The target is a DUF1652 domain-containing protein from Pseudomonas.

Target sequence: MFLSALELRNIIESSFLPKRCQCTLTPELSMTIKVYSDRETDHLDLIKTGIDAKHLNGCREINELITELREDMQKRADVQPLHPDRKAL

Starting antibody Fv, with VH and VL each numbered sequentially: VH: QVQLVQSGAEVRKPGASVTVSCKTSGYTFTKHNIVWVRQAPGQGLEWMGVINPKSGETYFAQKFKGRVTLTRDTSTSTVFMELSSLRSDDTAIYYCARMYYIPIDDDPAELLTFWGQGTLVTVSS VL: DIVMTQSPLSLPVTPGEAASISCRSSQSLLLAPGVNLLDWYLQKPGQSPQLLIYLASERATGVPHRFSGSGSGTEFTLKISRVEAEDVGVYYCMQSYTTPTFGQGTKVEIK

Modelled complex:
């Protein structure tokens, strides 16, 4: 079953309610998902980039993505990296 | 309610050391990194370094490596910044700030969402 | 280190007037498509800094909608659509792509 870009975005974004979720696509069908906190003292919960929307064709694939994102959001509370060692160019 | 309360103003002579404390409350101390930023009189903000209060690991801006020590006491939810070999150009207001972490894939965004009130350190002969 | 350059350094405004502050970085702050590691802070007179905008365009919690951020790569802009008296202070951009560094600050004041 094929989903339109709008249908795909609506499904993903509604899966995180009451949290706001913003799903955007590039012309290459690379998806970025931002999930916002529903707490007044907090900000974004996470951002995932580089998601291949060409392969989000059915309920299984979409549910697997949503499950992975929810697991990542849950793990977030236990992760506190220091500053990444990226070099100036 | 999240609060970062810093120790009071300090006066030191060149060559001495100073320690500024940052007592936190209203959240789980070990779940947020603490960043130190300073501001010389009439000047802009300068990022100094960060401590992970759970592990004790630290990272410093190059300018401050070797002179700044960051430590913590988990039993009092307090972070300490020690600056050694003080010079007159170390006169500044020193701030602690709580970092808010956002994962972007495997990389962090690092937001300074709660700040202490600042501590004036004056270095004069 | 990445050098952050703000302009103007001083910005006198009349209340109700729009204001625009520019921030340029010595290298790209683009981490991923649509994701730039550039934040804006406001330091009101006699106060500690406060977060206004993060990731170039996201408003921090409680920040009025008259504040907006934009830009990508090496050039970023903070806009205040209608300046109010409580908006006076010094605005700083900060990058966290490498060891964080701030711009020099832009002092916004009522003329």
């Amino acid at each position: 079953m094929f989903l339109s870009a709008l249908e795909l975005r609506n499904i993903i974004e509604s899966s995180f309610l009451p949290k706001r979720c913003q799903c955007t696509l590039t012309p290459e069908l690379s998806m970025t998902i931002k999930v916002y906190s529903d707490r007044e003292t907090d900000h974004l919960d996470l951002i995932k980039t580089g998601i291949d929307a060409k392969h989000l064709n059915g309920c299984r694939e979409i549910n697997e993505l949503i499950t992975e994102l929810r697991e990542d959001m849950q793990k977030r509370a236990d992760v506190q990296p220091l500053h990444p060692d990226r070099k100036a160019l | 309610q999240v609060q970062l309360v810093q120790s009071g103003a300090e006066v030191r002579k060149p060559g001495a050391s100073v320690t500024v404390s940052c007592k936190t409350s209203g959240y789980t101390f070990t779940k947020h990194n603490i960043v130190w930023v300073r501001q010389a009189p009439g000047q802009g903000l300068e990022w100094m370094g960060v401590i992970n209060p759970k592990s004790g690991e630290t990272y410093f801006a190059q300018k401050f490596k070797g002179r700044v020590t960051l430590t913590r006491d988990t039993s009092t939810s307090t972070v300490f910044m020690e600056l050694s070999s003080l010079r007159s150009d170390d006169t500044a207001i020193y701030y602690c700030a709580r970092m808010y972490y956002i994962p972007i894939d495997d990389d962090p965004a690092e937001l300074l969402t709660f700040w202490g009130q600042g501590t004036l350190v004056t270095v004069s002969s | 280190d990445i050098v952050m350059t703000q302009s103007p350094l001083s910005l006198p405004v009349t209340p109700g007037e729009a204001a625009s502050i520019s921030c340029r970085s010595s290298q790209s702050l683009l981490l991923a498509p649509g994701v730039n590691l550039l934040d804006w802070y406001l330091q009101k007179p006699g106060q500690s800094p406060q977060l206004l905008i993060y990731l170039a365009s996201e408003r921090a919690t409680g920040v009025p909608h008259r504040f907006s951020g934009s830009g990508s790569g090496t050039e970023f802009t903070l806009k205040i659509s209608r300046v109010e008296a409580e908006d006076v202070g010094v605005y700083y951009c900060m990058q966290s792509y490498t060891t964080p560094t701030f711009g020099q600050g832009t002092k916004v004041e009522i003329k």

All structures and changes in binding described here come from computation, not from experiment.

## Design 1

VH P108W with VL S96N is predicted to be helpful. In CDR-H3, Pro108 rests against target Pro81 and Pro84. The larger tryptophan keeps Pro81, trades Pro84 for Asp85 and Arg86, and adds a backbone hydrogen bond to Arg86. VL Asn96, in CDR-L3, simply retains serine's backbone bond, so the tryptophan seems the likelier cause, though neither mutation is tested alone. This design becomes the template.

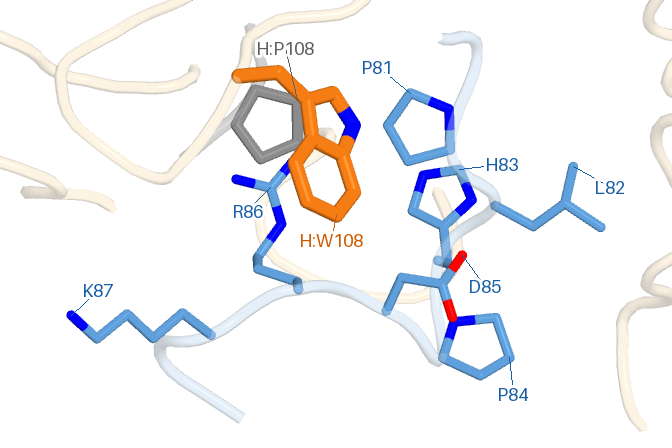
VH P108W beside target Pro81 to Lys87, with the old side chain gray, the new one orange and target residues blue. In every panel, a dashed line is a polar contact in that particular model; a bond that most other predictions lack is treated as absent in the text.

## Design 2

Combining VH Y27H and D106F is predicted to be harmless but no improvement. In CDR-H1, position 27 loses a faint contact with target Glu40, while in CDR-H3, position 106 gives up its salt bridge to target Lys87. Both interactions appear dispensable, and the template stays.

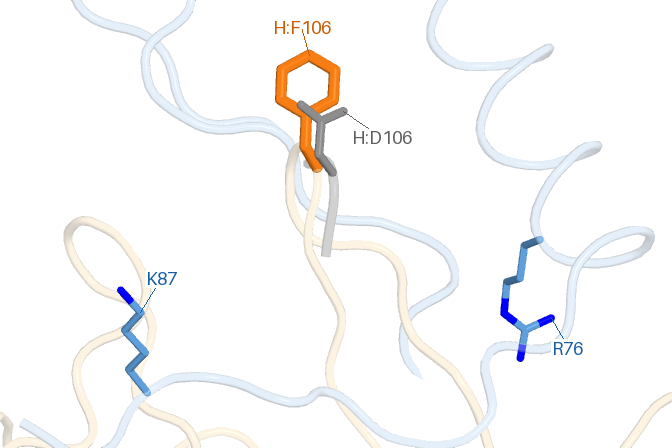
VH D106F with target Arg76 and Lys87.

## Design 3

VH Y100F and D105F, both in CDR-H3, are predicted to be very harmful together. Lacking a hydroxyl, Phe100 cannot hydrogen-bond to target Leu44 and Asp45. Phe105 loses aspartate's bonds to target Thr49, and the loop's backbone pairing with target Ile47 disappears. Either mutation could be responsible.

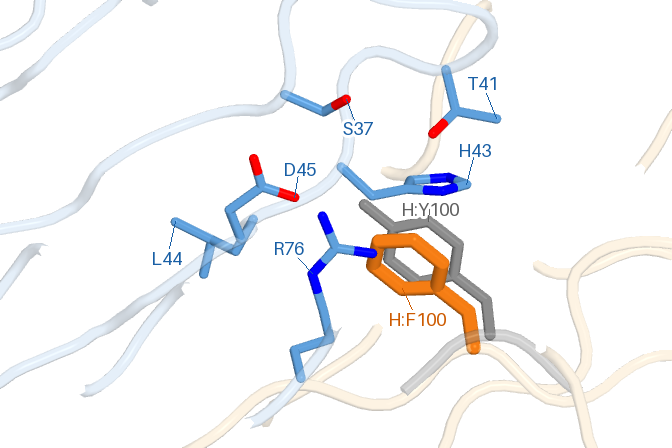
VH Y100F with target His43, Leu44, Asp45 and Arg76.

## Design 4

The pair VH K31N and D105L is predicted to be severely harmful. Asn31, in CDR-H1, preserves a backbone bond to target Gln80. Leu105, however, only grazes target Lys48, and the bonds to Ile47 and Thr49 vanish again. A hydrophobic residue at 105 seems unable to hold the loop against this strand.

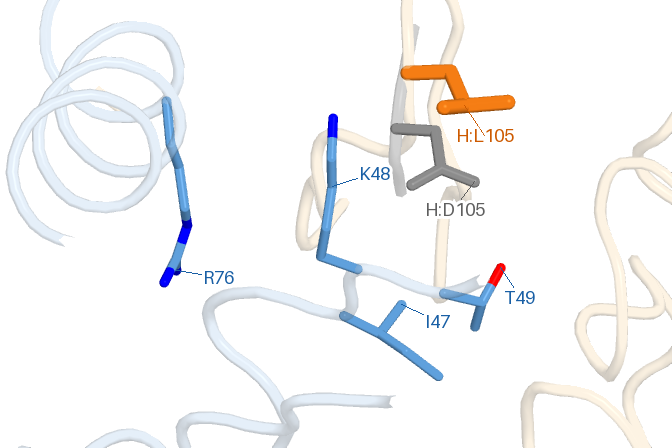
VH D105L with target Ile47, Lys48, Thr49 and Arg76.

## Design 5

For VH K31R with M99I, the prediction is harmless, without gain. Arg31 adds contacts to target Ala77 and a salt bridge to Asp78, while position 99 in CDR-H3 remains peripheral. A new salt bridge does not guarantee a better design.

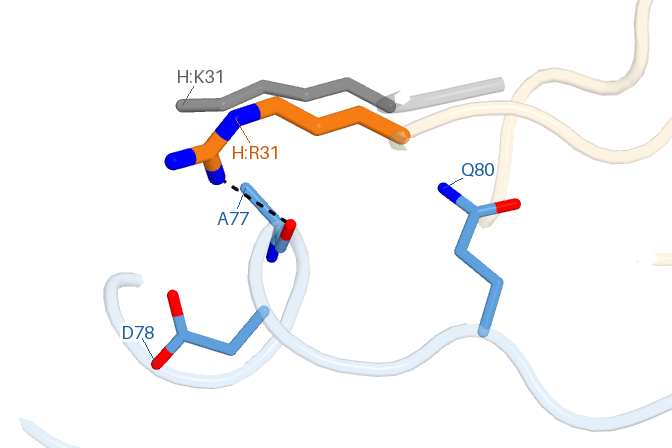
VH K31R with target Ala77, Asp78 and Gln80.

## Design 6

Two CDR-H3 mutations, VH Y101W and D107S, are predicted to be helpful. Like tyrosine, Trp101 lies against target Arg76 and Pro81, but it also reaches Val79 and forms hydrogen bonds with Arg76 and the Val79 backbone. Ser107 forfeits a salt bridge to target Arg86. The broader ring may outweigh that loss, although the effects cannot be separated. Both mutations enter the template.

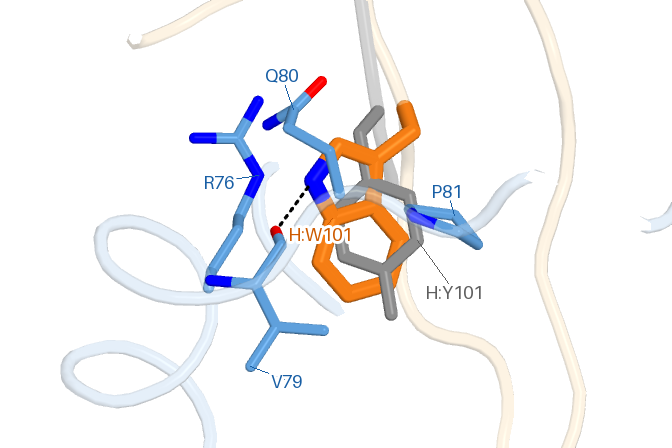
VH Y101W with target Arg76, Val79, Gln80 and Pro81.

## Design 7

VH M99E plus D105N is predicted to be harmless, leaving the template unchanged. Glu99 loosens a contact with target Pro81. Asn105 retains the hydrogen bonds to target Ile47 and Thr49 that phenylalanine and leucine lose. This suggests that position 105 needs a small hydrogen-bonding group rather than a charge.

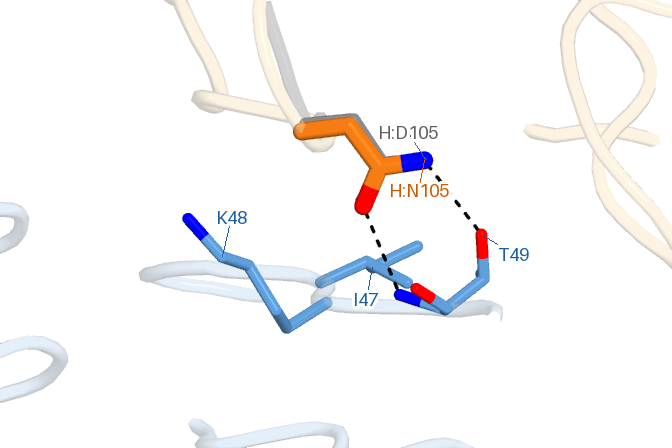
VH D105N with target Ile47, Lys48 and Thr49.

## Design 8

Together, VH N33L and VL E58F are predicted to be very harmful. Leu33, in CDR-H1, loses a hydrogen bond to the target Pro81 backbone. Phe58, in CDR-L2, still touches target Lys34 and Leu44 but lacks glutamate's salt bridge to Lys34 and hydrogen bond to Tyr36. Nonpolar contact is apparently a poor substitute at one or both sites.

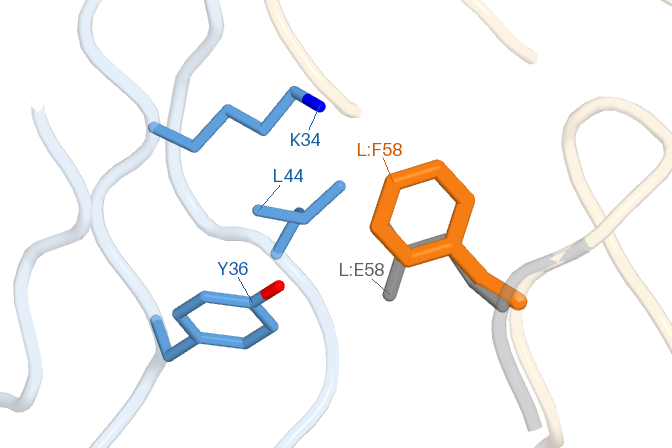
VL E58F with target Lys34, Tyr36 and Leu44.

## Design 9

VH Y59F with VL P33E is predicted to be harmless and is not retained. In CDR-H2, Phe59 meets target Pro84 and Asp85 as tyrosine does, so the ring seems sufficient. In CDR-L1, Glu33 only brushes the target, much like proline.

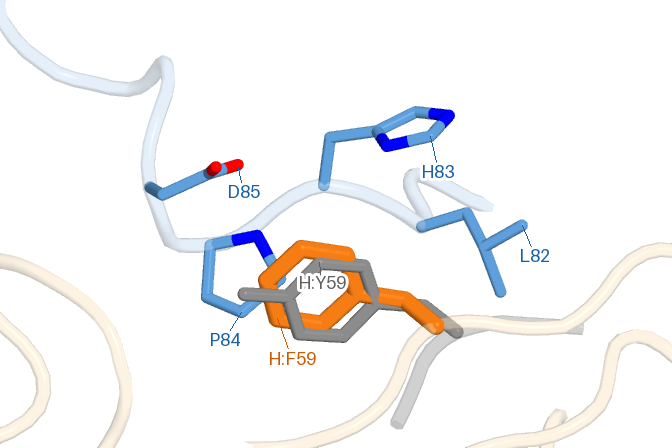
VH Y59F with target Leu82 to Asp85.

## Design 10

The single mutation VH I102T is predicted to be harmless, with no advantage. Threonine keeps this CDR-H3 position against target Leu44 and Leu46 and adds a hydrogen bond to the Leu44 backbone. That bond may merely repay the cost of taking a hydroxyl out of water.

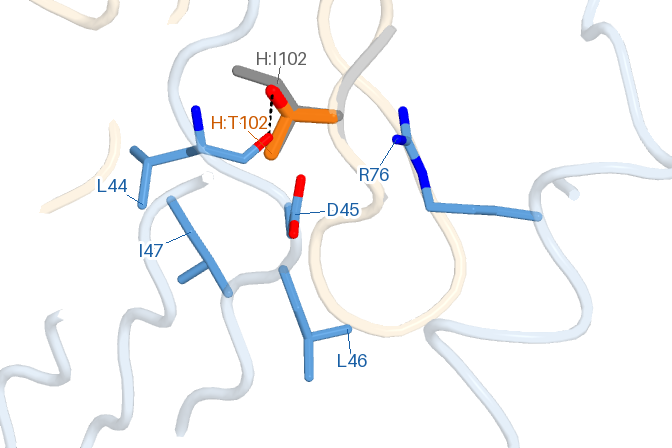
VH I102T with target Leu44 to Ile47 and Arg76.

## Design 11

Pairing VH K31N with VL T61N is predicted to be harmless, and the template stands. In CDR-L2, Asn61 stays on the same target loop, bonding to Glu40 and Asp42 where threonine bonds to Asp42 and His43. VH Asn31 again keeps its backbone bond, and its tolerance here points to D105L as the problem in design 4.

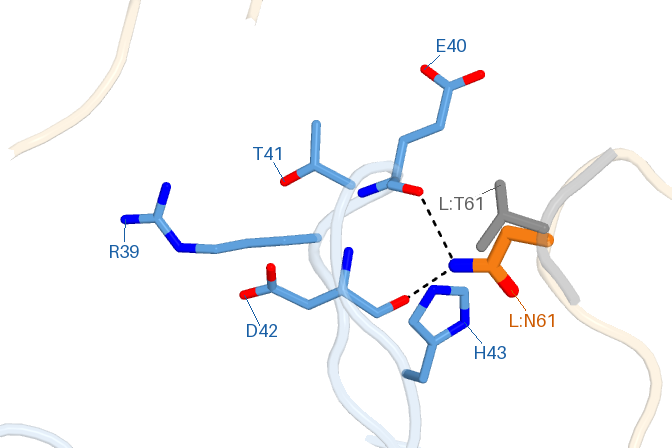
VL T61N with target Arg39 to His43.

## Design 12

On its own, VH P103L is predicted to be helpful. Pro103, in CDR-H3, pairs with the backbone of target Ile47 but has no amide hydrogen to donate. Leucine supplies one and pairs with Asp45 as well. Its side chain keeps contact with target Leu46 and Arg76 and reaches Asp72 on the helix. Longer strand pairing and fuller packing plausibly explain the gain, and Leu103 joins the template.

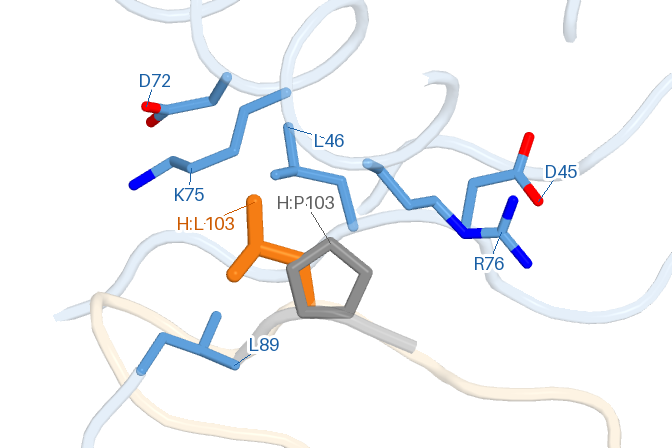
VH P103L with target Asp45, Leu46, Asp72 and Arg76.

## Design 13

VH W108Y is predicted to be harmless but offers no benefit. Tyrosine keeps tryptophan's contacts with target Pro81, Lys87 and Leu89, exchanging Pro84 for Ala88. Either aromatic ring seems able to support the target's C-terminal tail.

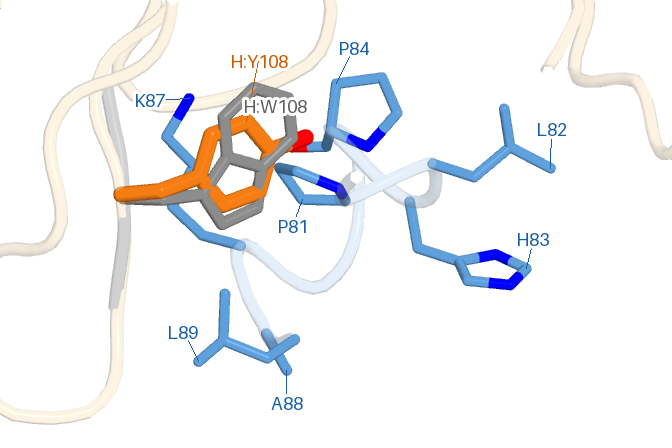
VH W108Y with target Pro81, Pro84 and Lys87 to Leu89.

## Design 14

The prediction for VH Y100R with L103M is harmless, and neither is kept. Arg100 preserves tyrosine's bonds to the target His43 and Leu44 backbone and forms a salt bridge with Asp45, perhaps offset by repulsion from target Arg76. Met103 maintains leucine's strand pairing and extends to target Lys75 and Leu89, consistent with a backbone amide mattering more than exact side-chain shape.

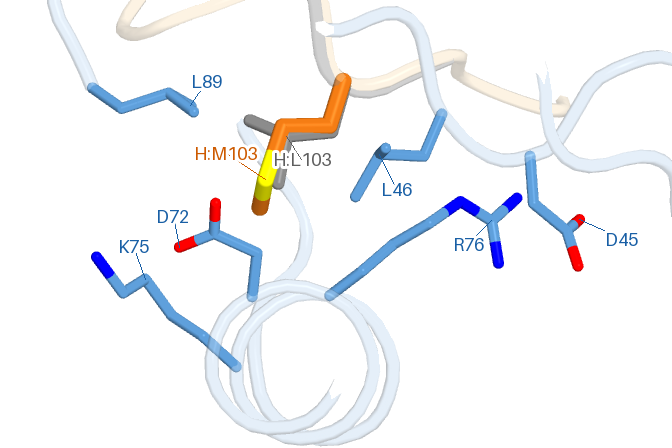
VH L103M with target Leu46, Asp72, Lys75, Arg76 and Leu89.

## Design 15

VH W108D with the reversion VL N96S is predicted to be harmful. Asp108 gains a salt bridge to target Arg86 but no longer packs against Pro84, Lys87 or Leu89. The backbone bond from VL position 96 shifts from target Lys87 to Arg86. Lost aromatic surface is a plausible cause, though the reversion may contribute.

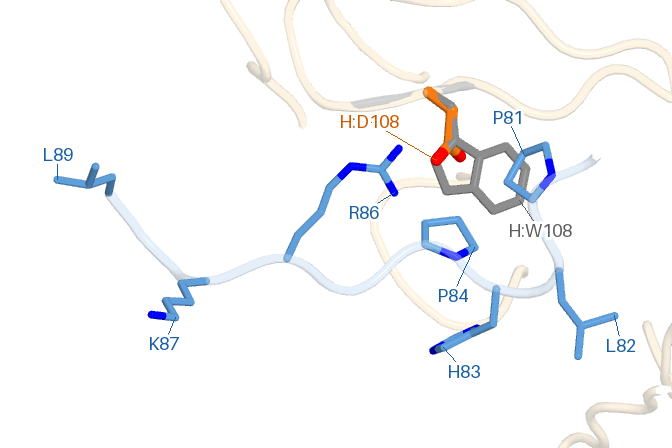
VH W108D with target Pro81, Pro84, Arg86, Lys87 and Leu89.

## Design 16

In CDR-L3, VL T98D is predicted to be harmless, with no gain. Threonine skims target Pro84 and Asp85, whereas aspartate settles against Asp85. Closer contact between two acidic residues probably offers little.

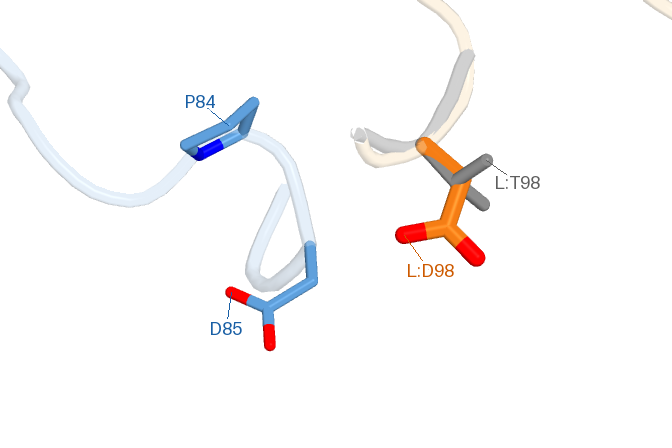
VL T98D with target Pro84 and Asp85.

## Design 17

VH I51Y together with VL T98D is predicted to be harmless, so the template remains. Position 51, in CDR-H2, hardly reaches target Leu82 with either side chain, and VL Asp98 again meets target Asp85. The added bulk seems to find no useful partner.

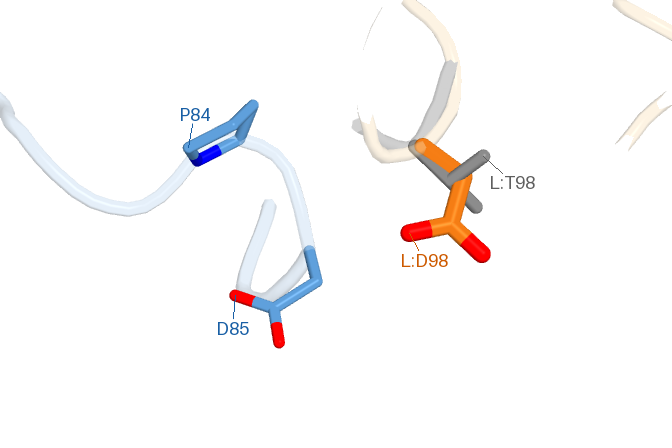
VL T98D in this double mutant, with target Pro84 and Asp85.

## What the target asks of a binder

Design 12 is the best overall and is predicted to be far better than the start. It carries VH Y101W, P103L, D107S and P108W, plus VL S96N.

Final sequence: VH: QVQLVQSGAEVRKPGASVTVSCKTSGYTFTKHNIVWVRQAPGQGLEWMGVINPKSGETYFAQKFKGRVTLTRDTSTSTVFMELSSLRSDDTAIYYCARMYWILIDDSWAELLTFWGQGTLVTVSS VL: DIVMTQSPLSLPVTPGEAASISCRSSQSLLLAPGVNLLDWYLQKPGQSPQLLIYLASERATGVPHRFSGSGSGTEFTLKISRVEAEDVGVYYCMQNYTTPTFGQGTKVEIK

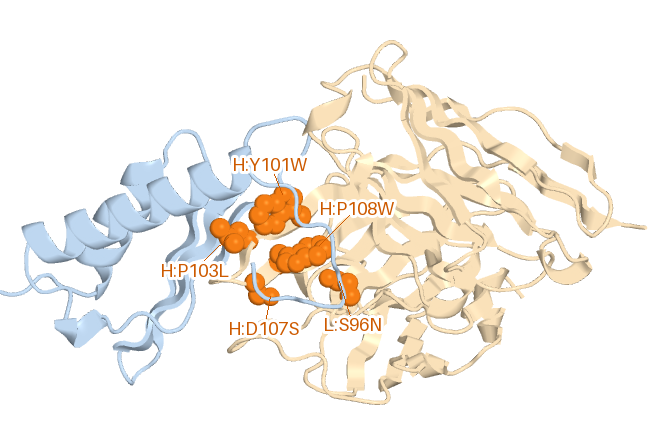
The final complex, with the target pale blue, the binder pale orange and the mutated side chains as orange spheres.

The predictions favor a CDR-H3 that pairs with the target strand around Asp45 and Ile47 while holding the C-terminal tail. Along the strand, VH position 103 prefers leucine or methionine to proline, and 105 needs a small polar residue, aspartate or asparagine. VH position 100 accepts tyrosine or arginine, both long hydrogen-bond donors. Against the tail, the favored designs carry tryptophan at VH 101 and tryptophan or tyrosine at VH 108.

The predictions argue against hydrophobic residues at VH 105, against replacing both VH Asn33 and VL Glu58 with nonpolar residues, and probably against aspartate at VH 108. Extra charged contacts at the rim bring no predicted gain.